# Shaping a nanobody against an AA1-like domain

The starting design is a 125-residue nanobody set against an AA1-like domain-containing protein, with all three binding loops (CDRs) touching the target. Every structure and binding effect described here is computed, and none has been measured.

Target: MKLTYFLLPALALSAAIQERTPSESDLTLHTHDARAATLCGSGYTLDKAVPLPKGVDPDKRKATLFAYSNNGKGCVFLDNNVGKKQYMSIKVCKVGGKNCDSDTGSFSQYAGPVYVSSFACAPVTAKMGSSSSNLYVNYKNDYVFPCN

Starting nanobody: QVQLVESGGGSVQAGGSLRLSCAASGNTVRFYRMGWFRQGPGKEREGVASILPIPGFPYYTDSVKGRFTISQDNAKNTIYLQMNSLKPEDTAMYFCAGSEIVYVGNRPRVANIYWGRGTQVTVSS

Predicted complex (target, then binder):
């Protein structure tokens, strides 16, 4: 099975791929465990990938906000596209800003994952910069997940 | 023990194509990100392309976008770099790298970055 990943995330979802031979490090982890290599864990599927900051050419993005869902539960993380330590903060709350989960620090790869027990209308906040007071990403959105 | 092994390097004339492969050995390793880096003569190592194996989201540096394509075969725990329209400035040692996911308690984290030994690509004018 072969995947082609030179396209946008929506097309790349055409099914992640399986098999294996021995480098199949994961083979009590076979094809169904390919999703276990995501930061969100088993059972979560991709809903949205948001290039940040908004208003900039996505090809020059500093970060990618990934949102996954599992049966009404939500998971988000913020991928670092700069490739070295940056101030990063990712936060998700239940609707109304309640029961929040967050991860903040100086990270070179990603911030999160963070989880919410019900994703509907859940506010997501993503921050990234050279410091907490010098941000080039300062993003908040109630519609990262579906909001009815 | 994890090893990343590159293959597919070689010599080609400008305008030609090569396909690099990077196979990960070690059945227990899962990667958050895999990618290709290169180092040309007298230059610092630079990123070329990367992919998050899940969901398969690629990234390219400006100098190769439109010419190079990163892809993966999850079944073989392998990534590829299809290099088309090669230029002499693409001449470099190409390295594969992977960021391992480990668990600290119940939380996945990236703890280790593994590097291959590299494969030489030479593009003659």
């Amino acid at each position: 099975m072969k995947l082609t990943y030179f396209l946008l995330p929506a097309l790349a979802l055409s099914a992640a791929i399986q098999e294996r031979t021995p480098s199949e490090s994961d083979l009590t982890l076979h094809t169904h465990d390919a999703r276990a290599a995501t930061l969100c864990g088993s059972g979560y599927t991709l809903d949205k990938a948001v290039p940040l900051p908004k208003g900039v050419d996505p090809d020059k993005r500093k970060a990618t906000l990934f949102a996954y869902s599992n049966n009404g539960k939500g998971c988000v993380f913020l991928d670092n596209n700069v490739g070295k330590k940056q101030y990063m903060s990712i936060k998700v709350c239940k609707v109304g800003g309640k029961n929040c989960d967050s991860d903040t620090g100086s990270f070179s790869q990603y911030a999160g994952p963070v989880y919410v027990s019900s994703f509907a209308c859940a506010p997501v906040t993503a921050k990234m910069g050279s410091s907490s007071s010098n941000l080039y990403v300062n993003y908040k959105n109630d519609y990262v997940f579906p909001c009815n | 023990q994890v090893q990343l092994v590159e293959s597919g390097g070689g010599s080609v004339q400008a305008g030609g194509s090569l396909r690099l492969s990077c196979a990960a050995s070690g059945n227990t390793v899962r990667f958050y990100r895999m990618g290709w880096f290169r180092q040309g003569p007298g230059k610092e190592r630079e990123g070329v392309a990367s992919i998050l194996p899940i969901p398969g989201f690629p990234y390219y540096t400006d100098s190769v976008k439109g010419r190079f394509t990163i892809s993966q075969d999850n079944a073989k725990n392998t990534i590829y770099l299809q290099m088309n329209s090669l230029k002499p400035e693409d001449t470099a040692m190409y390295f594969c790298a992977g960021s391992e996911i480990v668990y600290v308690g119940n939380r996945p984290r990236v703890a280790n970055i593994y590097w291959g030994r590299g494969t030489q690509v030479t593009v003659s004018s």

Numbering runs sequentially along each chain and follows no antibody scheme. In the binder's CDR1, Tyr32 and Arg33 converge on the target's Asp79. CDR2 covers a largely hydrophobic patch around the target's Phe66, while CDR3 lies along the target's Leu39, Gln109, Tyr110 and Pro113. Each mutant is built on the running best and compared with it. Mutated residues always belong to the binder.

## The CDR2 tip and the Phe66 patch

What does N27I+G56I+F57L do? Asn27 and Gly56 have no lasting contacts, while Phe57 rests on the target's Arg61, Thr64 and Phe66.

It is expected to hurt badly, and no reliable bound arrangement emerges. One possibility is that branched isoleucine cannot adopt the backbone shape that glycine allows at the loop tip.

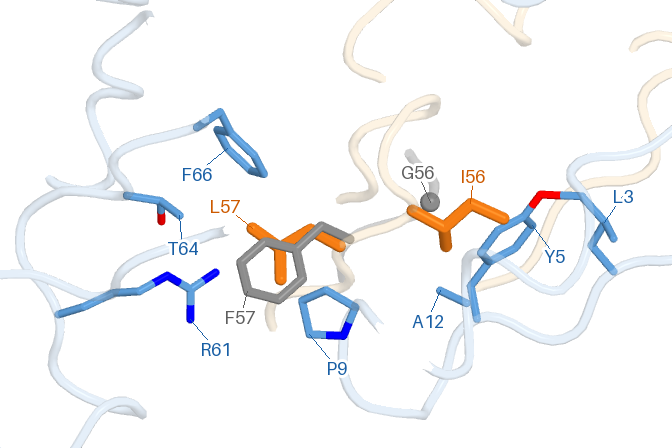
F57L and G56I near the target's Arg61, Thr64 and Phe66, with old side chains gray, new ones orange and target residues blue. Dashes in these pictures mark polar contacts in a single prediction; the text goes by what most predictions agree on, which may be fewer bonds.

How does N27W+F57V+S99Q fare? Besides Asn27 and Phe57, it replaces Ser99, which grazes the target's Gln109.

The modelled interaction gets much weaker, with no convincing placement. Valine may be too short to reach the Phe66 patch, though the two larger side chains could also be responsible.

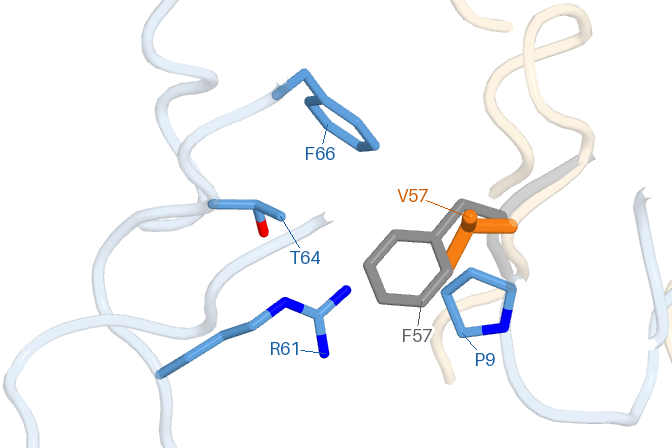
F57V beside the target's Arg61, Thr64 and Phe66.

What about V29S+F57L+V102S? Neither valine has a regular partner, and Phe57 still lies on the target's Arg61, Thr64 and Phe66.

The modelled interaction gets much stronger, and this becomes the running best. The binder shifts: Leu57 packs against the target's Phe66, Ser29 brushes its Ala36, and Ser102 stays free. The binder's Arg33 gains hydrogen bonds to the target backbone at Asn80 and Gln109. This reseating may explain the gain, but no single mutation can be credited. F57L was also in the first mutant, so its companions evidently matter.

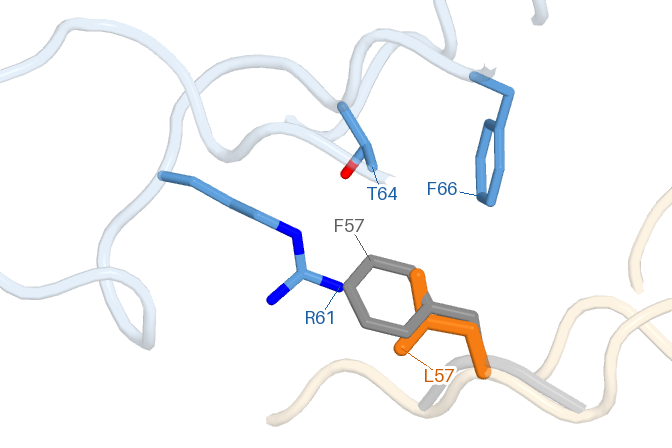
F57L with the target's Arg61, Thr64 and Phe66.

## Around Gln109, Tyr110 and Asp79

What follows from S99L+S102R+Y103M? Ser99 now hydrogen-bonds to the target's Gln109, while Ser102 and Tyr103 have no steady partners.

This is expected to hurt considerably. Leu99 packs on the target's Leu8 and Gln109, and the other two remain unengaged. As the binder moves, its Tyr32 leaves the target's Gln109 and its Arg33 loses the bond to Asn80. Leucine may be too bulky here, but the contacts do not settle the cause.

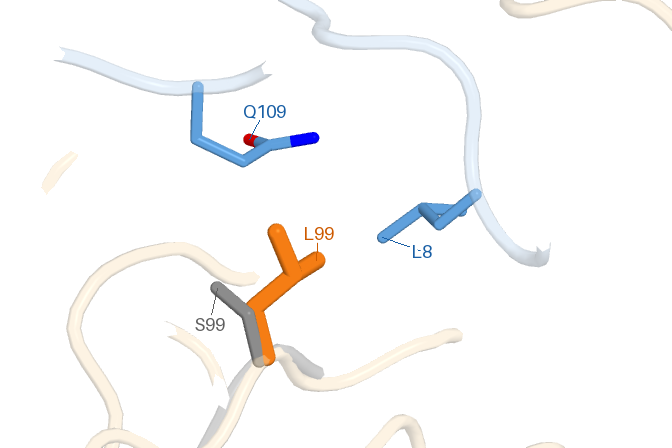
S99L near the target's Leu8 and Gln109.

How does F31L+P108K compare? Phe31 makes no lasting contact. Pro108 nestles against the target's Leu39 and Pro113, with a backbone hydrogen bond to its Tyr110.

The modelled interaction is far weaker. Leu31 skims the target's Ala37, and Lys108 keeps the Tyr110 bond and adds one to Leu39's backbone, but proline's packing is gone. The binder shifts, bringing its Ile101 onto Leu39 and costing its Arg33 both bonds to the target backbone. Charged, flexible lysine probably suits this nonpolar spot poorly.

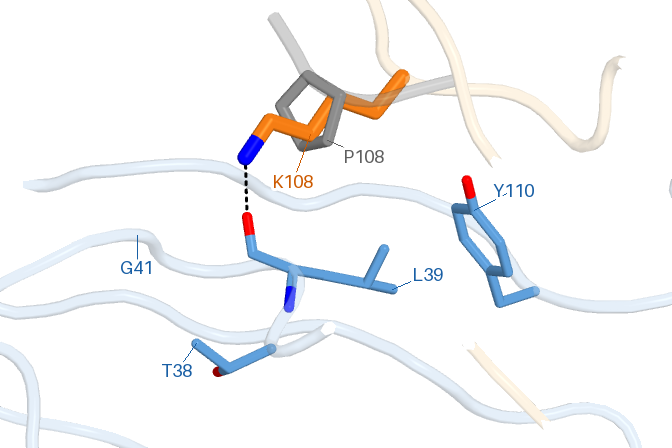
P108K among the target's Thr38, Leu39 and Tyr110.

What happens with L52R+Y103W? Leu52 lies against the target's Phe66 and Asp79, and Tyr103 has no regular contact.

The pair is expected to hurt greatly, leaving no dependable model of the complex. Although arginine might pair with Asp79, it would also crowd a charge against Phe66, next to the binder's Arg33. The bulk of tryptophan may contribute.

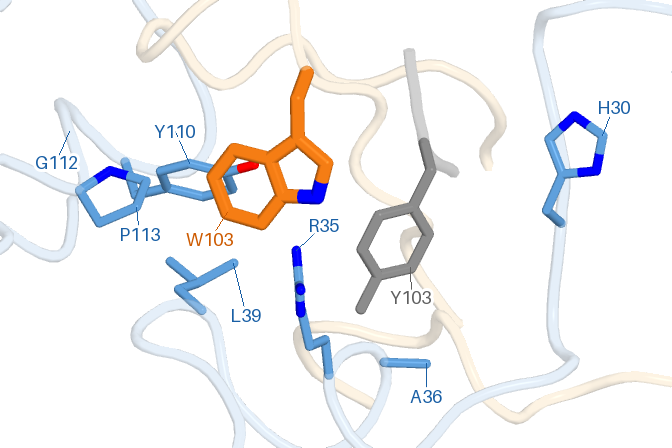
Y103W near the target's Arg35, Leu39 and Tyr110.

What is the effect of R30N+P58T+P108Y? Arg30 now has no steady partner, Pro58's backbone bonds to the target's Arg61, and Pro108 sits on the target's Leu39 and Pro113 while bonding to Tyr110.

The modelled interaction is about unchanged, so the running best stays. Asn30 grazes the target's Ala36, both backbone bonds survive, and Tyr108 still packs on Leu39. After a shift, the binder's Leu57, Ile101 and Arg107 gain packing on the target's Arg61, Leu39 and Pro113 respectively, while its Tyr32 leaves Gln109. Backbone bonds can outlast a side-chain swap, and a ring against Leu39 seems acceptable.

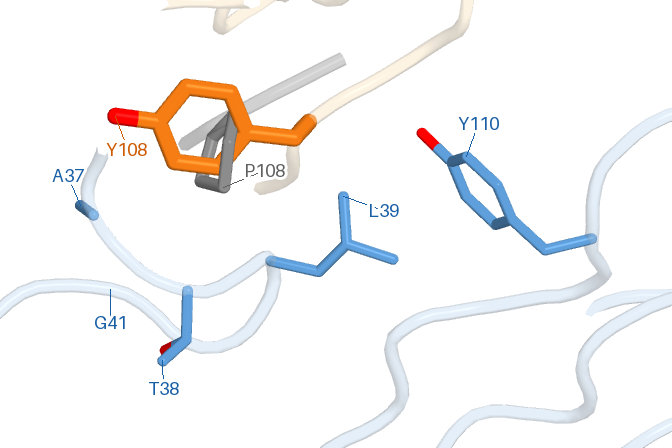
P108Y among the target's Thr38, Leu39 and Tyr110.

Where does R33M+L52V lead? Arg33 forms a salt bridge with the target's Asp79 and hydrogen bonds with its Asn80 and Gln109. Leu52 touches the target's Phe66 and Asp79.

The modelled interaction weakens sharply, and the binder finds no clear position. Methionine has neither arginine's charge nor its hydrogen-bond donors, a likely cause, and valine has less reach than leucine.

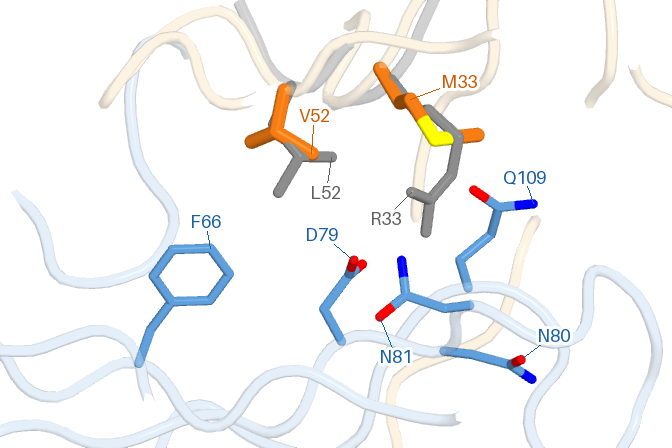
R33M and L52V with the target's Phe66, Asp79, Asn80 and Gln109.

What does S99V+I101V do? Ser99 hydrogen-bonds to the target's Gln109, and Ile101 has no lasting contact in the running best.

This is expected to help, and the mutant becomes the running best. The binder resettles with Val99 on the target's Gln109 and Val101 on its Tyr110. Compact nonpolar side chains appear to fit here, though their separate contributions are unknown. The binder's Tyr32 again leaves Gln109, so that loss alone is unlikely to explain the earlier setbacks.

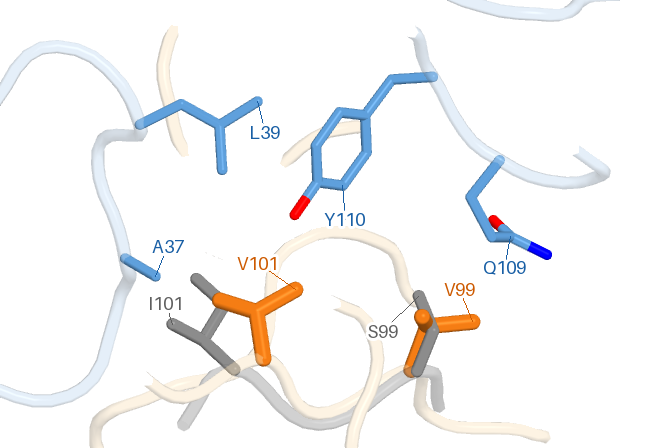
S99V and I101V near the target's Leu39, Gln109 and Tyr110.

## The Leu46 patch and neighbouring loops

How does P55Y+P108K fare? Pro55 packs on the target's Leu46 and Phe66. Pro108 packs on its Leu39 and Pro113 and bonds to Tyr110.

A much weaker interaction is predicted, without a credible docking position. Tyrosine may overfill Pro55's niche, and losing both prolines could loosen two loops at once. P108K has also appeared in an earlier setback.

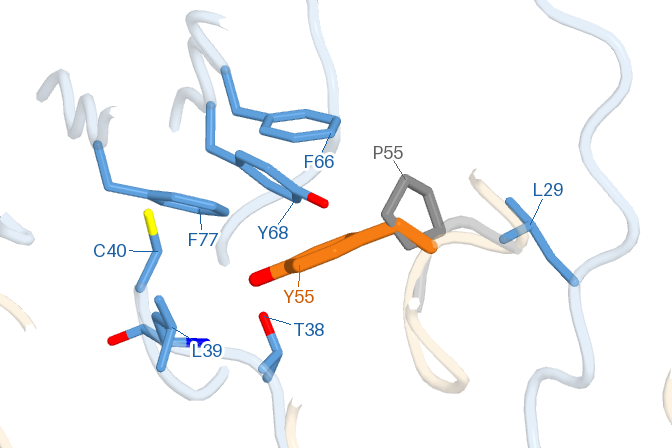
P55Y near the target's Phe66, Tyr68 and Phe77.

What comes of Y32F+P55T+Y59F? Tyr32 lies against the target's Leu39, Phe77 and Tyr110 and hydrogen-bonds to its Asp79. Pro55 covers the target's Leu46 and Phe66. Tyr59 rests on the target's Arg61 and Asn81 and bonds to Arg61's backbone.

These mutations are expected to hurt severely, and no trustworthy complex forms in the model. Phenylalanine keeps each ring but lacks the hydrogen-bonding hydroxyl, while threonine brings polarity to a greasy patch. Any of the three could matter.

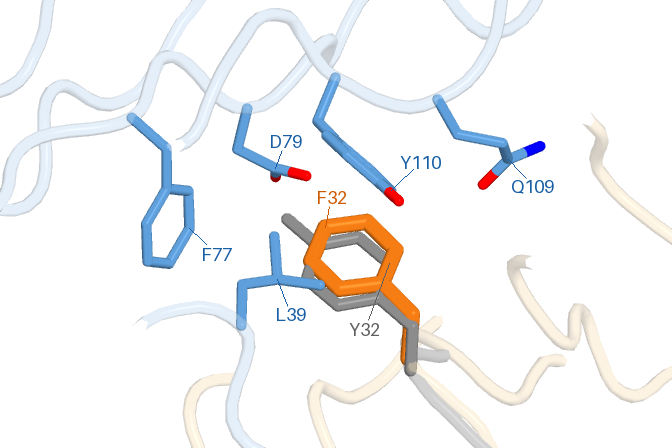
Y32F with the target's Leu39, Phe77, Asp79 and Tyr110.

What about V101S+Y103F+R109G? Val101 packs on the target's Tyr110, and Tyr103 skims its Leu39. The binder's Arg109 makes a salt bridge to the target's Asp103 and a backbone bond to Tyr110.

The modelled interaction gets far weaker, and the placement becomes uncertain. Glycine removes the salt bridge and may slacken CDR3, while serine offers Tyr110 little nonpolar surface.

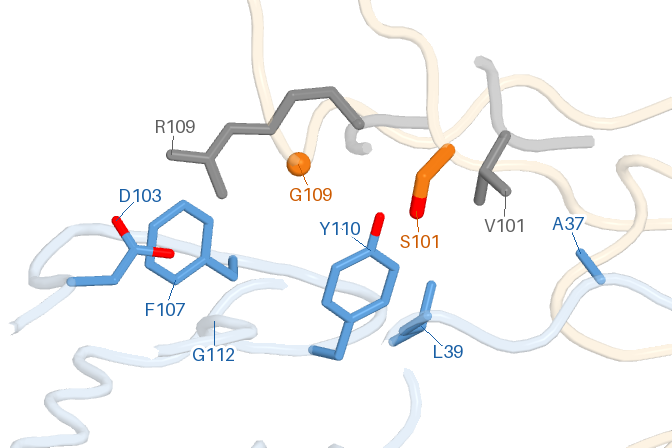
R109G and V101S near the target's Asp103, Phe107 and Tyr110.

How does P55V+L57F compare? Pro55 sits on the target's Leu46 and Phe66, and Leu57 on its Leu27 and Phe66.

The pair is expected to hurt substantially. Val55 only brushes the target's Leu46 and Tyr68, while Phe57 packs on its Ala49, Thr64 and Phe66. The binder moves, and its Tyr59 gains a bond to the target's Asn81 backbone. However, its Ile54 leaves the target's Thr38, its Arg107 stops packing on Asp103, and its Arg109 loses the Tyr110 bond. A changed fit at CDR2 seems to disturb CDR3 too.

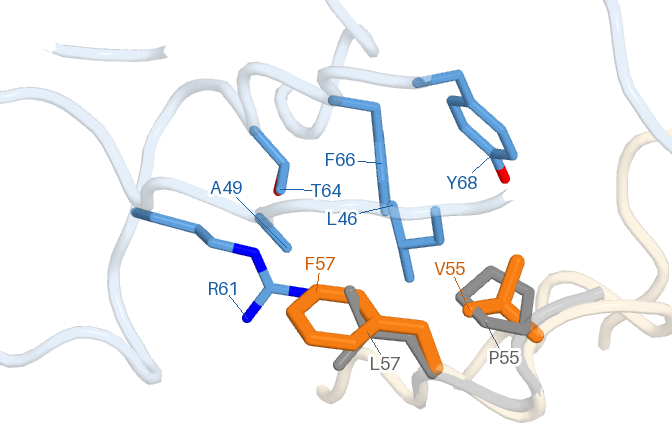
L57F and P55V near the target's Leu46, Thr64, Phe66 and Tyr68.

## The aspartates and their surroundings

What does Y32W+R107A do? Tyr32 bonds to the target's Asp79 amid Leu39, Phe77 and Tyr110. Arg107 forms a salt bridge with the target's Asp101, lies along its Asp103 and Gly112, and bonds to its Pro113 backbone.

The modelled interaction falls off steeply, with no reliable arrangement. Alanine cannot replace arginine's network, and tryptophan may be too wide for tyrosine's site.

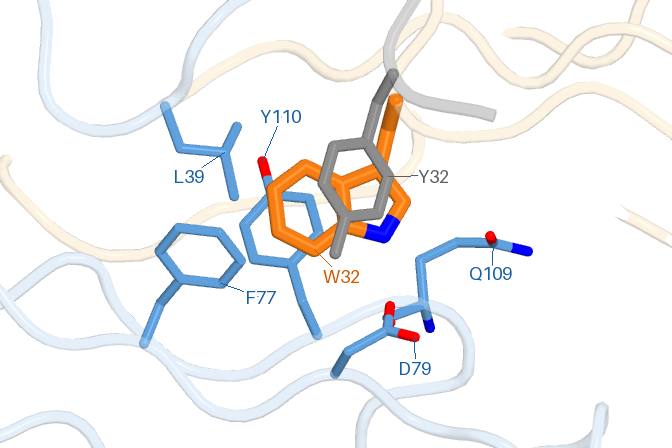
Y32W with the target's Leu39, Phe77, Asp79 and Tyr110.

What is the effect of R33Q+Y59F? Arg33 pairs with the target's Asp79 and bonds to its Gln109, while Tyr59 engages the target's Arg61 and Asn81.

This is expected to hurt heavily, and the binder has no well-defined position. Glutamine can form hydrogen bonds but is shorter and neutral, which suggests that polarity alone is not enough. Losing Tyr59's hydroxyl is a competing explanation.

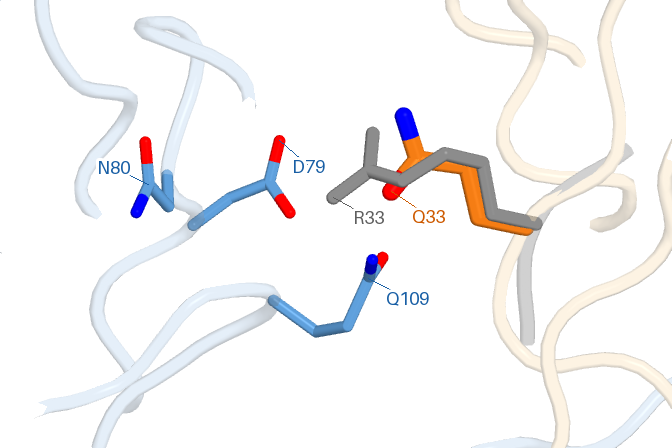
R33Q beside the target's Asp79, Asn80 and Gln109.

How does F31M+Y59R+R107F fare? Phe31 has no regular partner, Tyr59 lies on the target's Arg61 and Asn81, and Arg107 bridges to the target's Asp101 while touching Asp103, Gly112 and Pro113.

The modelled interaction is much weaker, and no convincing complex results. Arg59 could repel the target's Arg61, while Phe107 would offer an uncharged ring to an acidic surface.

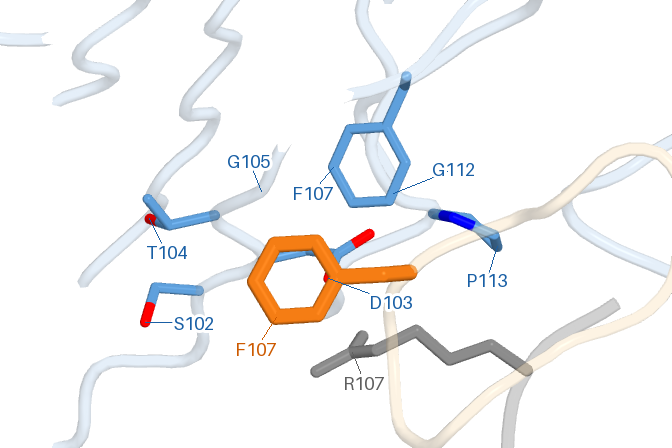
R107F near the target's Asp103, Phe107, Gly112 and Pro113.

What happens with Y32K+I54T? Tyr32 touches the target's Leu39, Phe77, Tyr110 and Asp79, and Ile54 packs on its Ala36 and Thr38.

These are expected to do great harm, again without a dependable placement. Lysine might reach Asp79 but cannot mimic a ring among hydrophobic neighbours, and threonine reduces the nonpolar surface at position 54.

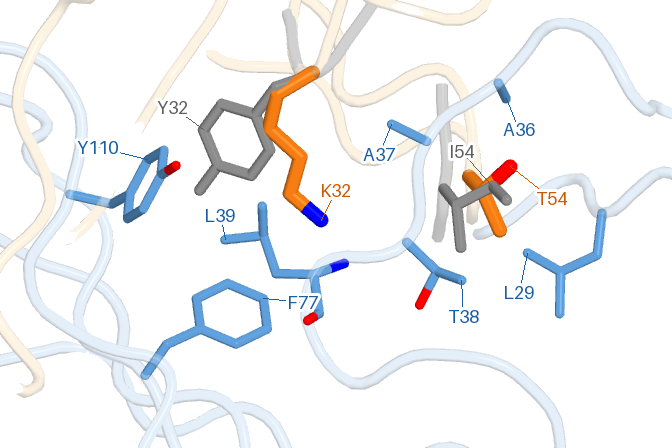
Y32K and I54T near the target's Ala36, Thr38, Leu39, Phe77 and Tyr110.

## What the target wants

The overall best design carries V29S+F57L+S99V+I101V+V102S. Its interface is confidently modelled, and its predicted interaction is much stronger than that of the start.

Final nanobody: QVQLVESGGGSVQAGGSLRLSCAASGNTSRFYRMGWFRQGPGKEREGVASILPIPGLPYYTDSVKGRFTISQDNAKNTIYLQMNSLKPEDTAMYFCAGVEVSYVGNRPRVANIYWGRGTQVTVSS

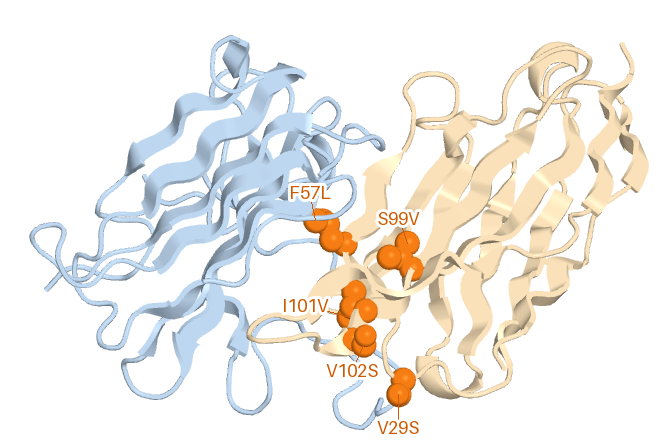
The whole final complex, with the target pale blue, the binder pale orange and side chains that differ from the start as orange spheres.

The predictions favor a tyrosine at binder position 32, its ring among the target's Leu39, Phe77 and Tyr110 and its hydroxyl toward Asp79. They favor arginines at 33, 107 and 109, facing the target's Asp79, Asp101 and Asp103. The binder's framework Lys65, never mutated, adds salt bridges to the target's Asp57 and Asp59.

Elsewhere, modest nonpolar side chains fare best. The binder's Leu52, Pro55 and Leu57 cover the target's Phe66 patch, Ile54 meets Ala36 and Thr38, and valines at 99 and 101 rest on Gln109 and Tyr110. Binder position 59 suits tyrosine against the target's Arg61, and 108 suits proline, or perhaps tyrosine, against Leu39.

The predictions discourage removing those arginines, replacing the binder's Tyr32, Pro55 or Tyr59, putting a charge at 52 or 108, and going larger than valine at 99. Because every mutant combines mutations, these preferences are inferred from patterns and remain untested one position at a time.